# Reading a Minibinder's Interface, One Substitution at a Time

The target is a CxxH/CxxC protein of the BA_5709 family, from Salinicoccus; the sequence shown may be one domain of it.

Target sequence: MHLKQYSKSQISKASEKLESVNKTPCCGTPDKEVMPEITQLIAKTDQSQIIGMDMMTIKCNHCGLVEQYDPVVLGAE

Starting design, a minibinder: DLFYRAWVKLDEDGNVVVEVVASPDYDAEIVSVDWERGEDYVDLTIRFRNKRTGIEFYANVRVRLRRQ

Predicted complex (target, then binder):
Amino acid sequence: MHLKQYSKSQISKASEKLESVNKTPCCGTPDKEVMPEITQLIAKTDQSQIIGMDMMTIKCNHCGLVEQYDPVVLGAE
Amino acid sequence: DLFYRAWVKLDEDGNVVVEVVASPDYDAEIVSVDWERGEDYVDLTIRFRNKRTGIEFYANVRVRLRRQ
């Protein structure tokens, strides 16, 4: 499986949690979307080690805001 | 926790404007912010360095510049 995705349940939970955390709109017409793709924050070590941490991505389709969270914080895991 | 927050926008002239704020939870500094613009998107690369370990982290994300 080359691209992993969060389930609809995980996305739904994250969307609900995001609303409770988000107190200030990012723009005049926020259009925030929890992206289904699991993305990774990549650590490059001095050796050959590449370590990825799964992240949940939020994008506002109106203003271009991008946020990435630990999925635990958004209740997806 | 929140890893970072970024805004990617086009100004009135069509120039890309990028702002990135690193989360304090990771005690990291932003080393560089690079972007490449495509037709209707921006490929954003943000490099961080953990101040205590010196280990570098980076995130790659494609941000769509859609207008509805």
């Amino acid at each position: 499986m080359h691209l992993k995705q969060y389930s609809k349940s995980q996305i739904s939970k994250a969307s609900e949690k995001l609303e409770s955390v988000n107190k200030t709109p990012c723009c005049g017409t926020p259009d925030k979307e929890v992206m289904p793709e699991i993305t990774q924050l990549i650590a490059k070590t001095d050796q050959s080690q590449i370590i990825g941490m799964d992240m949940m991505t939020i994008k506002c389709n109106h203003c271009g805001l991008v946020e990435q969270y630990d999925p635990v914080v958004l209740g997806a895991e | 926790d929140l890893f970072y927050r970024a805004w990617v926008k086009l100004d009135e002239d069509g120039n890309v404007v990028v702002e990135v704020v690193a989360s304090p939870d990771y005690d990291a500094e932003i080393v560089s912010v690079d972007w490449e613009r495509g037709e209707d998107y921006v490929d954003l690369t943000i490099r961080f360095r953990n101040k205590r370990t010196g280990i570098e982290f980076y995130a790659n994300v494609r941000v769509r510049l859609r207008r509805q």

Every structure and every outcome described here is computed, and none has been measured in a laboratory.

## F3→T with W7→I

Statement: making F3→T and W7→I together in the starting design would impair recognition of the target. True?

Prediction: true, recognition would be impaired.

Both residues sit on the binder's first strand. F3 lies against the target's L41, M53, M55, Q68, Y69 and D70, and its backbone pairs with that of Q68. W7 rests on the target's L65. The double variant has no pose the model trusts, so its new contacts can't be read. A likely reason is lost bulk, since threonine and isoleucine are both smaller than the aromatic residues they replace. The two losses can't be told apart here. The starting design remains the best design so far.

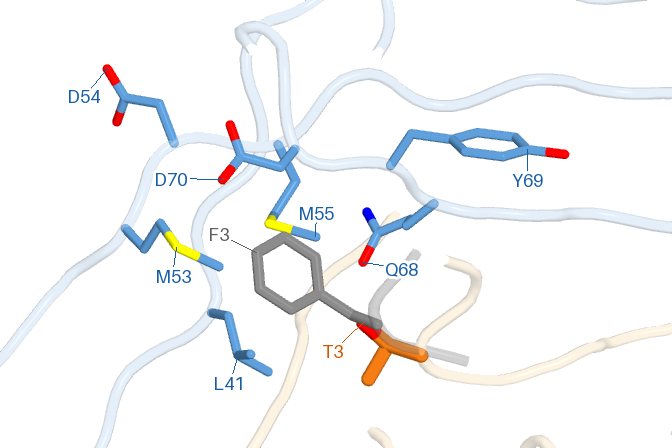
F3→T in close-up, with the old side chain gray, the new one orange and target residues including L41, M53, M55, Q68 and Y69 blue. The close-ups each come from a single predicted structure, whose polar contacts are dashed; the text counts only contacts that most of the models share.

## A6→E with I55→K

Is the effect of A6→E plus I55→K on affinity positive, negative, or null?

Prediction: negative.

A6, in the middle of strand 1, pairs backbone to backbone with the target's V66. I55, on strand 5, only grazes the target's A43. The variant's placement is too uncertain to say what E6 and K55 touch. Both substitutions put a charged side chain where an uncharged one stood, near small or greasy target residues, and that probably costs something. Which of the two matters more stays open, and the starting design is kept.

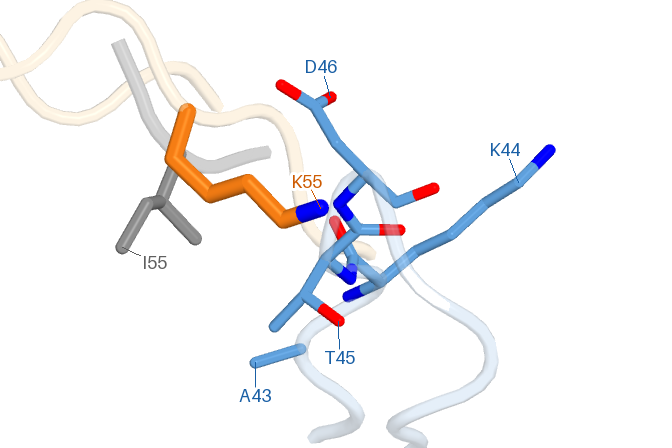
I55→K, with the variant laid onto the earlier design's pose, near the target's A43, K44, T45 and D46.

## E56→I

I would like to ask, if you don't mind, whether E56→I is bad news for the binding of the binder.

Prediction: no, it's good news.

E56 is on strand 5, where its backbone pairs with that of the target's K44. With isoleucine in place, that hydrogen bond is no longer seen, and I56 makes only faint contact with the target's I42 and A43. On contacts alone, this looks like a loss. The modelled interface therefore doesn't explain the gain, and it is more honest to leave the cause open. The substitution is carried forward, and the design with I56 becomes the best design so far.

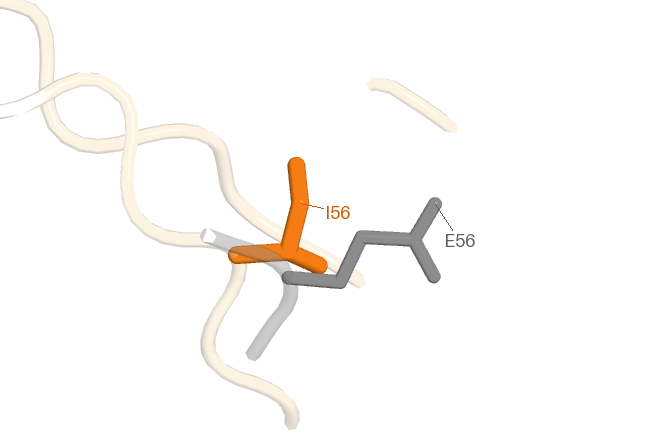
E56→I in close-up, where no target residue is close enough to be drawn.

## A6→Q with Y58→W

Statement: A6→Q combined with Y58→W would impair recognition of the target. True?

Prediction: true, and recognition would be impaired severely.

A6 still pairs through its backbone with the target's V66. Y58, on strand 5, does the same with the target's I42 and also lies against that residue's side chain. The model can't settle on a pose for the pair of changes. Tryptophan is bulkier than tyrosine, so it may not fit the space beside I42, but Q6 changes at the same time and could share the blame. Neither substitution is kept.

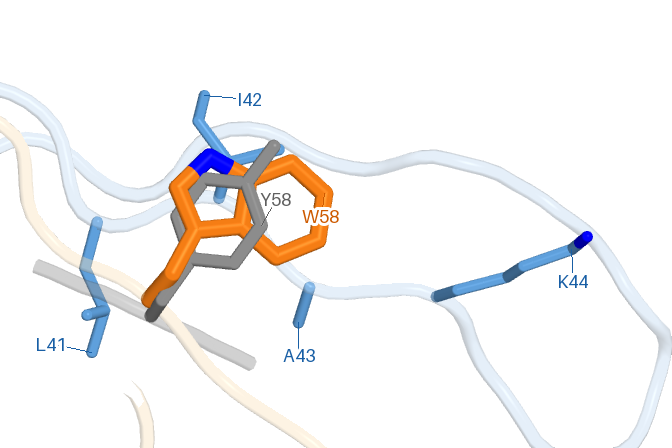
Y58→W in close-up, with the target's L41, I42, A43 and K44.

## R5→K

Is the effect of R5→K on affinity positive, negative, or null?

Prediction: negative, and strongly so.

This one stands alone, so the loss belongs to it. R5, on strand 1, forms a salt bridge with the target's E67, and its side chain hydrogen-bonds to the backbone of T24. It also lies against T24 and L65, and it tolerates the like charge of the target's K32 nearby. Lysine keeps the positive charge, yet the variant has no trustworthy pose. Charge alone is evidently not enough in the model. Arginine's larger head, with more groups for hydrogen bonding, is a plausible reason. R5 stays.

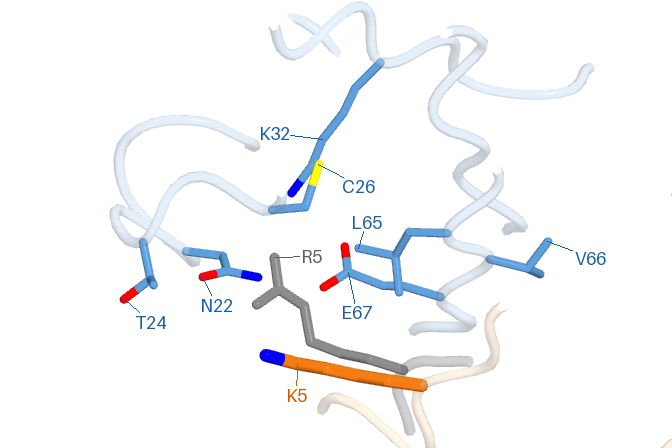
R5→K in close-up, with target residues including T24, K32, L65 and E67.

## A6→Y

I would like to ask, if you don't mind, whether A6→Y is bad news for the binding of the binder.

Prediction: no, it's good news.

A6 offers the target little beyond its backbone pairing with V66. Y6 keeps that pairing, covers V66 and Q68 with its ring, and adds a hydrogen bond to Q68. Next door, Y4 changes partners: it lets go of Q68's side chain, settles against L41 and M55, and pairs its backbone with that of Q68. F3 gives up L41. The likely benefit is that tyrosine brings a broad ring and a polar hydroxyl to a spot where the target offers both a greasy and a polar neighbour. Y6 joins I56 in the best design so far.

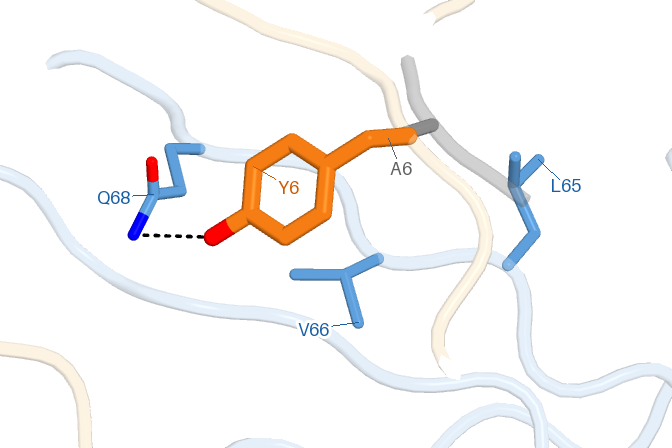
A6→Y in close-up, with the target's L65, V66 and Q68.

## F3→T

Statement: F3→T, now on its own, would impair recognition of the target. True?

Prediction: true, and the impairment would be large.

In the best design so far, F3 covers the target's M53, M55, Q68, Y69 and D70, and its backbone pairs with that of Q68. T3 retains contact with Y69 alone. The damage spreads to the chain's start: D1 loses its backbone pairing with D70, and L2 comes away from E67 and Y69. Threonine is probably too small to fill phenylalanine's place beside the two methionines. F3 stays.

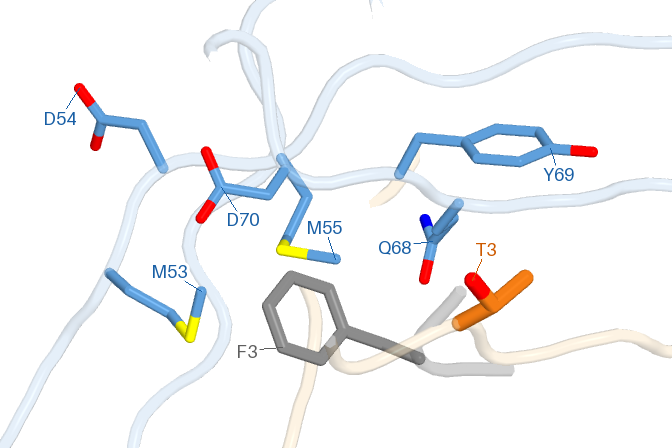
F3→T in close-up, with target residues including M53, M55, Q68, Y69 and D70.

## V8→A with R66→P

Is the effect of V8→A plus R66→P on affinity positive, negative, or null?

Prediction: negative, by a wide margin.

V8 ends the run of strand 1 contacts: its backbone pairs with that of the target's G64, and its side chain rests on V66. R66, in a loop near the binder's far end, makes salt bridges with the target's D31 and E33 and lies against N61. No dependable pose emerges for the double variant. Proline carries no charge to answer the two acids, which may account for much of the loss, though the trimmed V8 can't be cleared. Both original residues are kept.

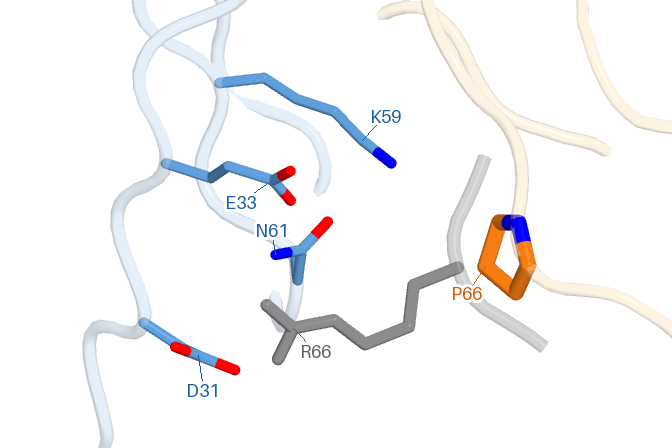
R66→P, with the variant laid onto the earlier design's pose, near the target's D31, E33, K59 and N61.

## R66→L

I would like to ask, if you don't mind, whether R66→L is bad news for the binding of the binder.

Prediction: yes, it's very bad news.

Here R66 changes alone. Leucine is a fair size, but it is uncharged and can't form the salt bridges that arginine makes with the target's D31 and E33. The model finds no pose it can stand behind. The inference is that positive charge matters at this position, and that greasy bulk doesn't replace it. R66 stays in the best design so far.

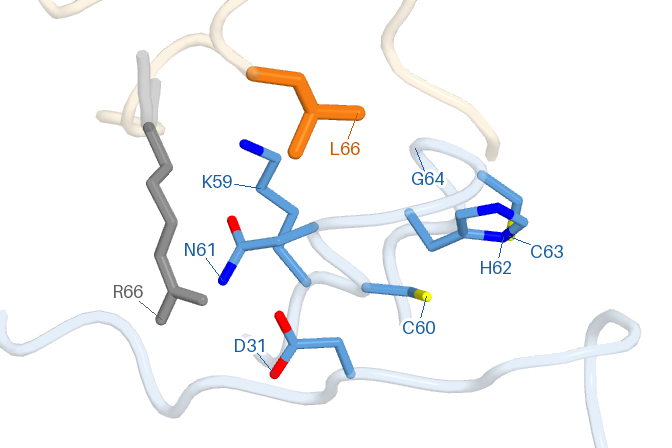
R66→L, with the variant laid onto the earlier design's pose, near target residues including D31, K59, N61 and C63.

## Y4→F with L65→M

Statement: Y4→F together with L65→M would impair recognition of the target. True?

Prediction: not true; recognition stays about steady.

F4 does just what Y4 did: it lies against the target's L41 and M55, and its backbone pairs with that of Q68. M65, in the loop after strand 5, grazes K59 as lightly as L65 did. Tyrosine and phenylalanine differ only by a hydroxyl, and at position 4 that group has no target partner in the model, so little seems to be lost without it. As there is no gain either, the best design so far keeps Y4 and L65.

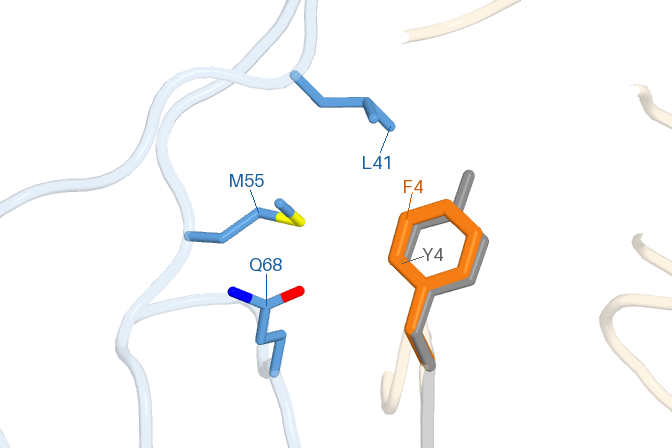
Y4→F in close-up, with the target's L41, M55 and Q68.

## Y6→L with V61→A

Is the effect of Y6→L plus V61→A on affinity positive, negative, or null?

Prediction: negative, and heavily so.

Y6 spans the target's V66 and Q68. V61, on strand 5, brushes several target residues, among them M1, L3 and T39, without resting firmly on any. The variant's pose is not reliable. Leucine is greasy enough for V66 but has no hydroxyl to offer Q68, which may be part of the trouble. The smaller A61 may add to it, and this design can't divide the loss between them. Y6 and V61 remain.

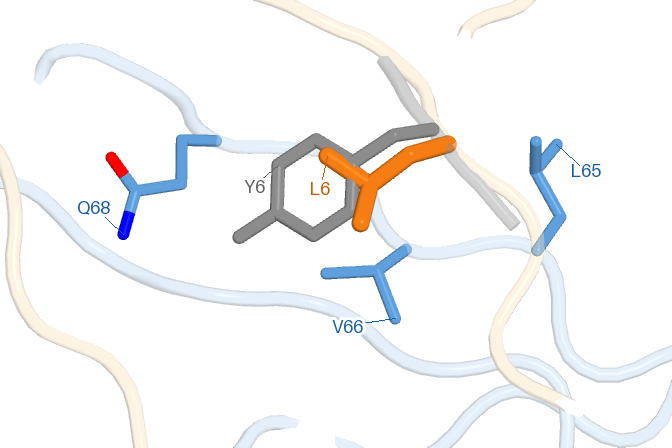
Y6→L in close-up, with the target's L65, V66 and Q68.

## L65→P

I would like to ask, if you don't mind, whether L65→P is bad news for the binding of the binder.

Prediction: yes, it's very bad news.

L65 barely meets the target, touching only K59, so lost contact is a poor explanation. Proline, however, stiffens the backbone, and L65 sits between R64 and R66, two arginines that both reach acidic residues on the target. Disturbing them is a reasonable guess at the cause, but with no reliable pose for the variant it remains a guess. L65 is kept.

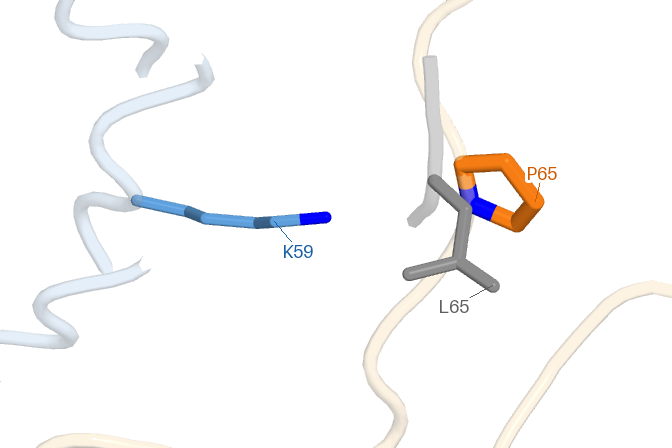
L65→P in close-up, with the target's K59.

## Y6→T

Statement: Y6→T would impair recognition of the target. True?

Prediction: true, recognition would be impaired.

T6 keeps the backbone pairing with the target's V66 and still touches its side chain, but everything Y6 shared with Q68 is gone. The whole binder shifts. D1 loses its pairing with the target's D70 and now sits near it as a like charge, while L2 trades E67 and Y69 for M53 and M55. Threonine does have a hydroxyl, so the missing ring is the likelier problem. Y6 stays.

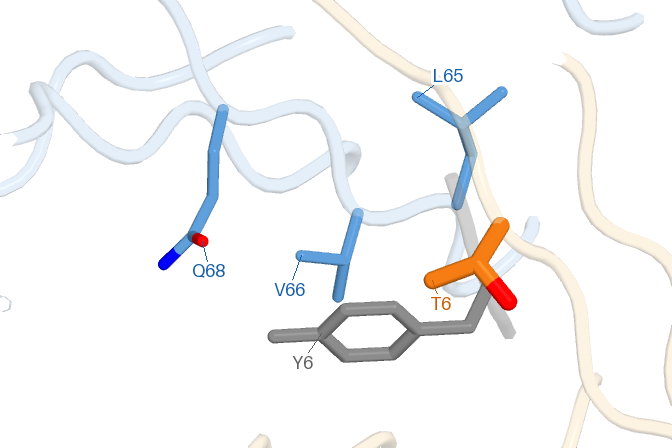
Y6→T in close-up, with the target's L65, V66 and Q68.

## R64→N

Is the effect of R64→N on affinity positive, negative, or null?

Prediction: negative, and strongly so.

R64, at the end of strand 5, forms a salt bridge with the target's E37 and lies along M35 and P36, while its backbone hydrogen-bonds to K59. Asparagine is polar but short and uncharged, so it can't form that salt bridge and has less to lay over M35 and P36. This probably explains the loss, although the variant's own pose is too uncertain to check. R64 is retained.

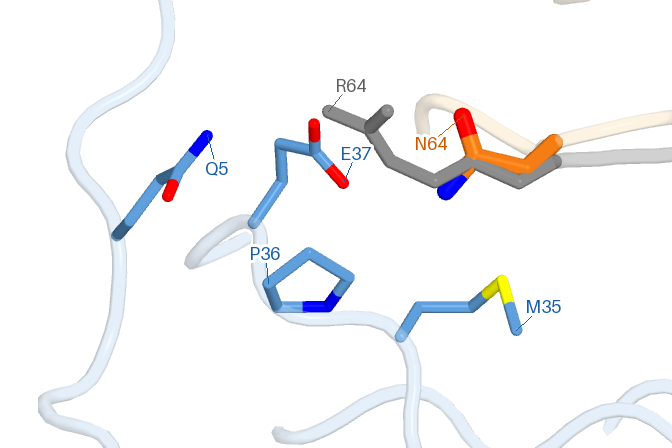
R64→N, with the variant laid onto the earlier design's pose, near the target's Q5, M35, P36 and E37.

## F3→H with N60→L

I would like to ask, if you don't mind, whether F3→H with N60→L is bad news for the binding of the binder.

Prediction: yes, it's bad news.

The two positions behave differently. L60, on strand 5, keeps contact with the target's M1, adds Q40 and I42, and swaps a backbone hydrogen bond to T39 for a backbone pairing with Q40. H3, by contrast, only brushes Q68 where F3 covered five residues. D1's pairing with D70 also disappears, as do Y4's contact with M55 and F57's with I42. Histidine is aromatic but more polar than phenylalanine, a likely poor match for the methionines. L60 might be harmless or even useful, but it isn't tested alone. The best design so far is unchanged.

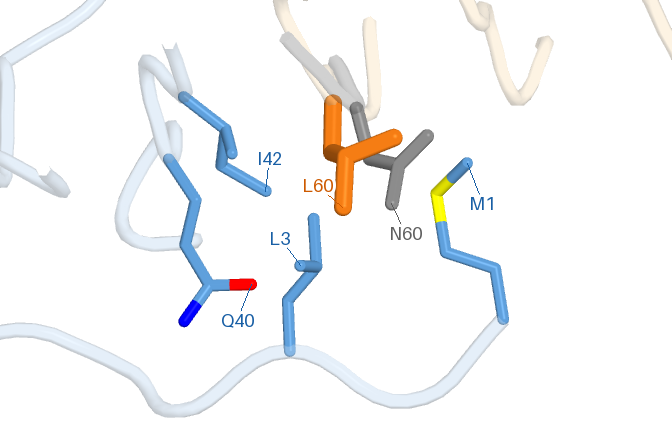
N60→L in close-up, with the target's M1, L3, Q40 and I42.

## D43→E

Statement: D43→E would impair recognition of the target. True?

Prediction: true, and the impairment would be large.

D43, on strand 4, touches a single target residue, M1. Glutamate has the same charge and is just one carbon longer, so a small change might be expected. Instead the model loses confidence in the pose altogether. One contact doesn't explain so large an effect, and the cause stays unknown. D43 is kept.

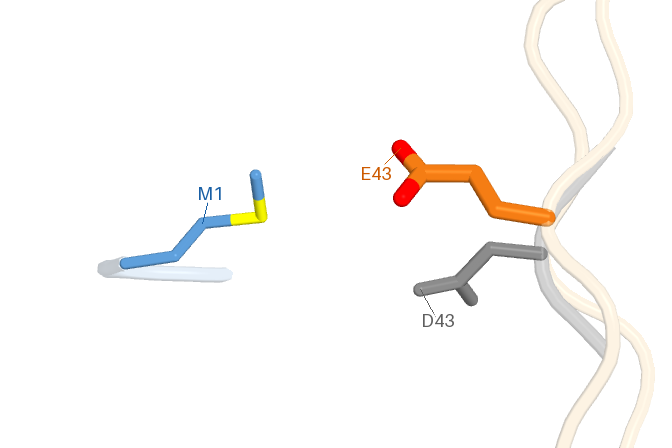
D43→E in close-up, with the target's M1.

## Y6→I with V8→A

Is the effect of Y6→I plus V8→A on affinity positive, negative, or null?

Prediction: negative, by a large margin.

Both residues are on strand 1 and both rest on the target's V66; Y6 also bonds to Q68, and V8's backbone pairs with that of G64. Isoleucine is greasy but has neither ring nor hydroxyl, and alanine has less surface than valine. Less cover over V66 is a fair inference, though the pose is unreliable and the two changes can't be separated. Y6 and V8 stay.

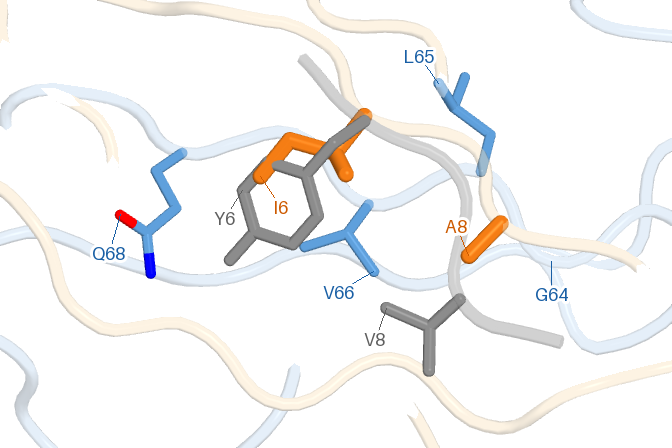
Y6→I and V8→A in close-up, with the target's G64, L65, V66 and Q68.

## W7→R with A28→Y

I would like to ask, if you don't mind, whether W7→R with A28→Y is bad news for the binding of the binder.

Prediction: no, it's good news.

W7 lies against the target's C63 and L65. R7 keeps both, adds G64, and its side chain hydrogen-bonds to the backbone of C63. F48, on strand 4, also gains contact with L41. Position 28, on strand 3, has no steady contact with the target before or after. The new hydrogen bond makes R7 the more visible candidate for the gain, but Y28 arrives with it and its share is unknown. Both are carried forward.

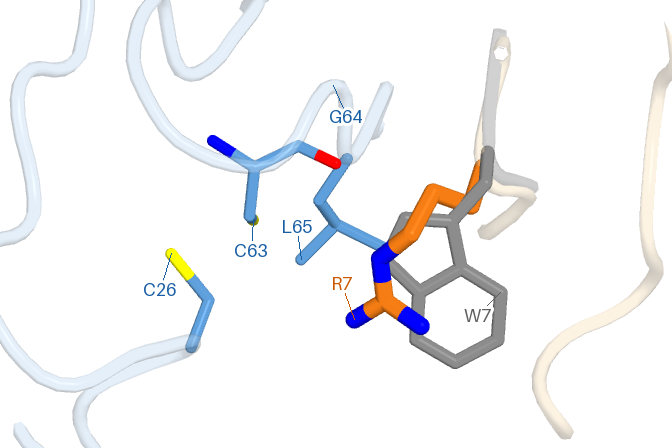
W7→R in close-up, with the target's C26, C63, G64 and L65.

## The overall best design

The last design above is the overall best. It carries A6→Y, W7→R, A28→Y and E56→I, and is predicted to be far better than the starting design.

Final design: DLFYRYRVKLDEDGNVVVEVVASPDYDYEIVSVDWERGEDYVDLTIRFRNKRTGIIFYANVRVRLRRQ

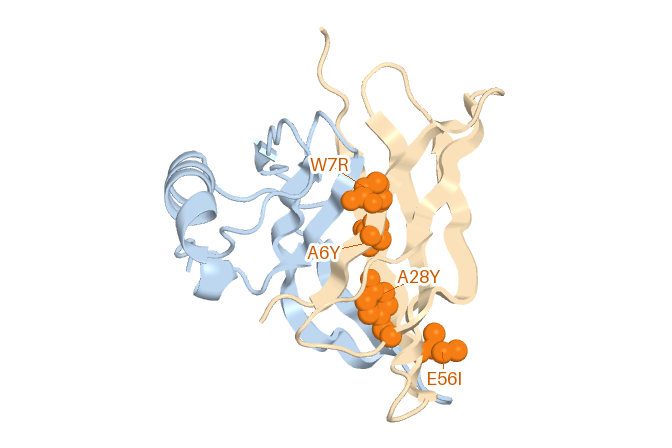
The whole final complex, with the target pale blue, the binder pale orange and the side chains that differ from the start shown as orange spheres.

## What this target wants from a binder

The predictions favor a first strand that pairs with the target's strand from G64 to D70 and carries a different kind of side chain at each step. Position 3 wants a large, greasy aromatic for M53, M55 and Y69: threonine fails there alone, and histidine fares poorly in company. Position 4 wants an aromatic ring, with or without a hydroxyl. Position 5 wants arginine for E67, and lysine is no substitute. Position 6 wants tyrosine, whose ring and hydroxyl serve V66 and Q68 together; threonine is worse alone, and glutamate, glutamine, leucine and isoleucine all sit in losing pairs. At position 7 arginine looks promising beside C63, though its gain is shared with Y28.

At the other end, the predictions favor arginine at 64 for E37 and at 66 for the acidic D31 and E33. Between them, position 65 seems to accept leucine or methionine but not proline.

Some advice is less certain. Isoleucine at 56 is favored and D43 is best left alone, both for reasons the contacts don't show. Keeping V8, Y58 and V61 is prudent, but their replacements are only tried alongside other changes. Above all, the predictions advise against shrinking the aromatics at 3 and 6, and against removing the positive charges that face the target's acids.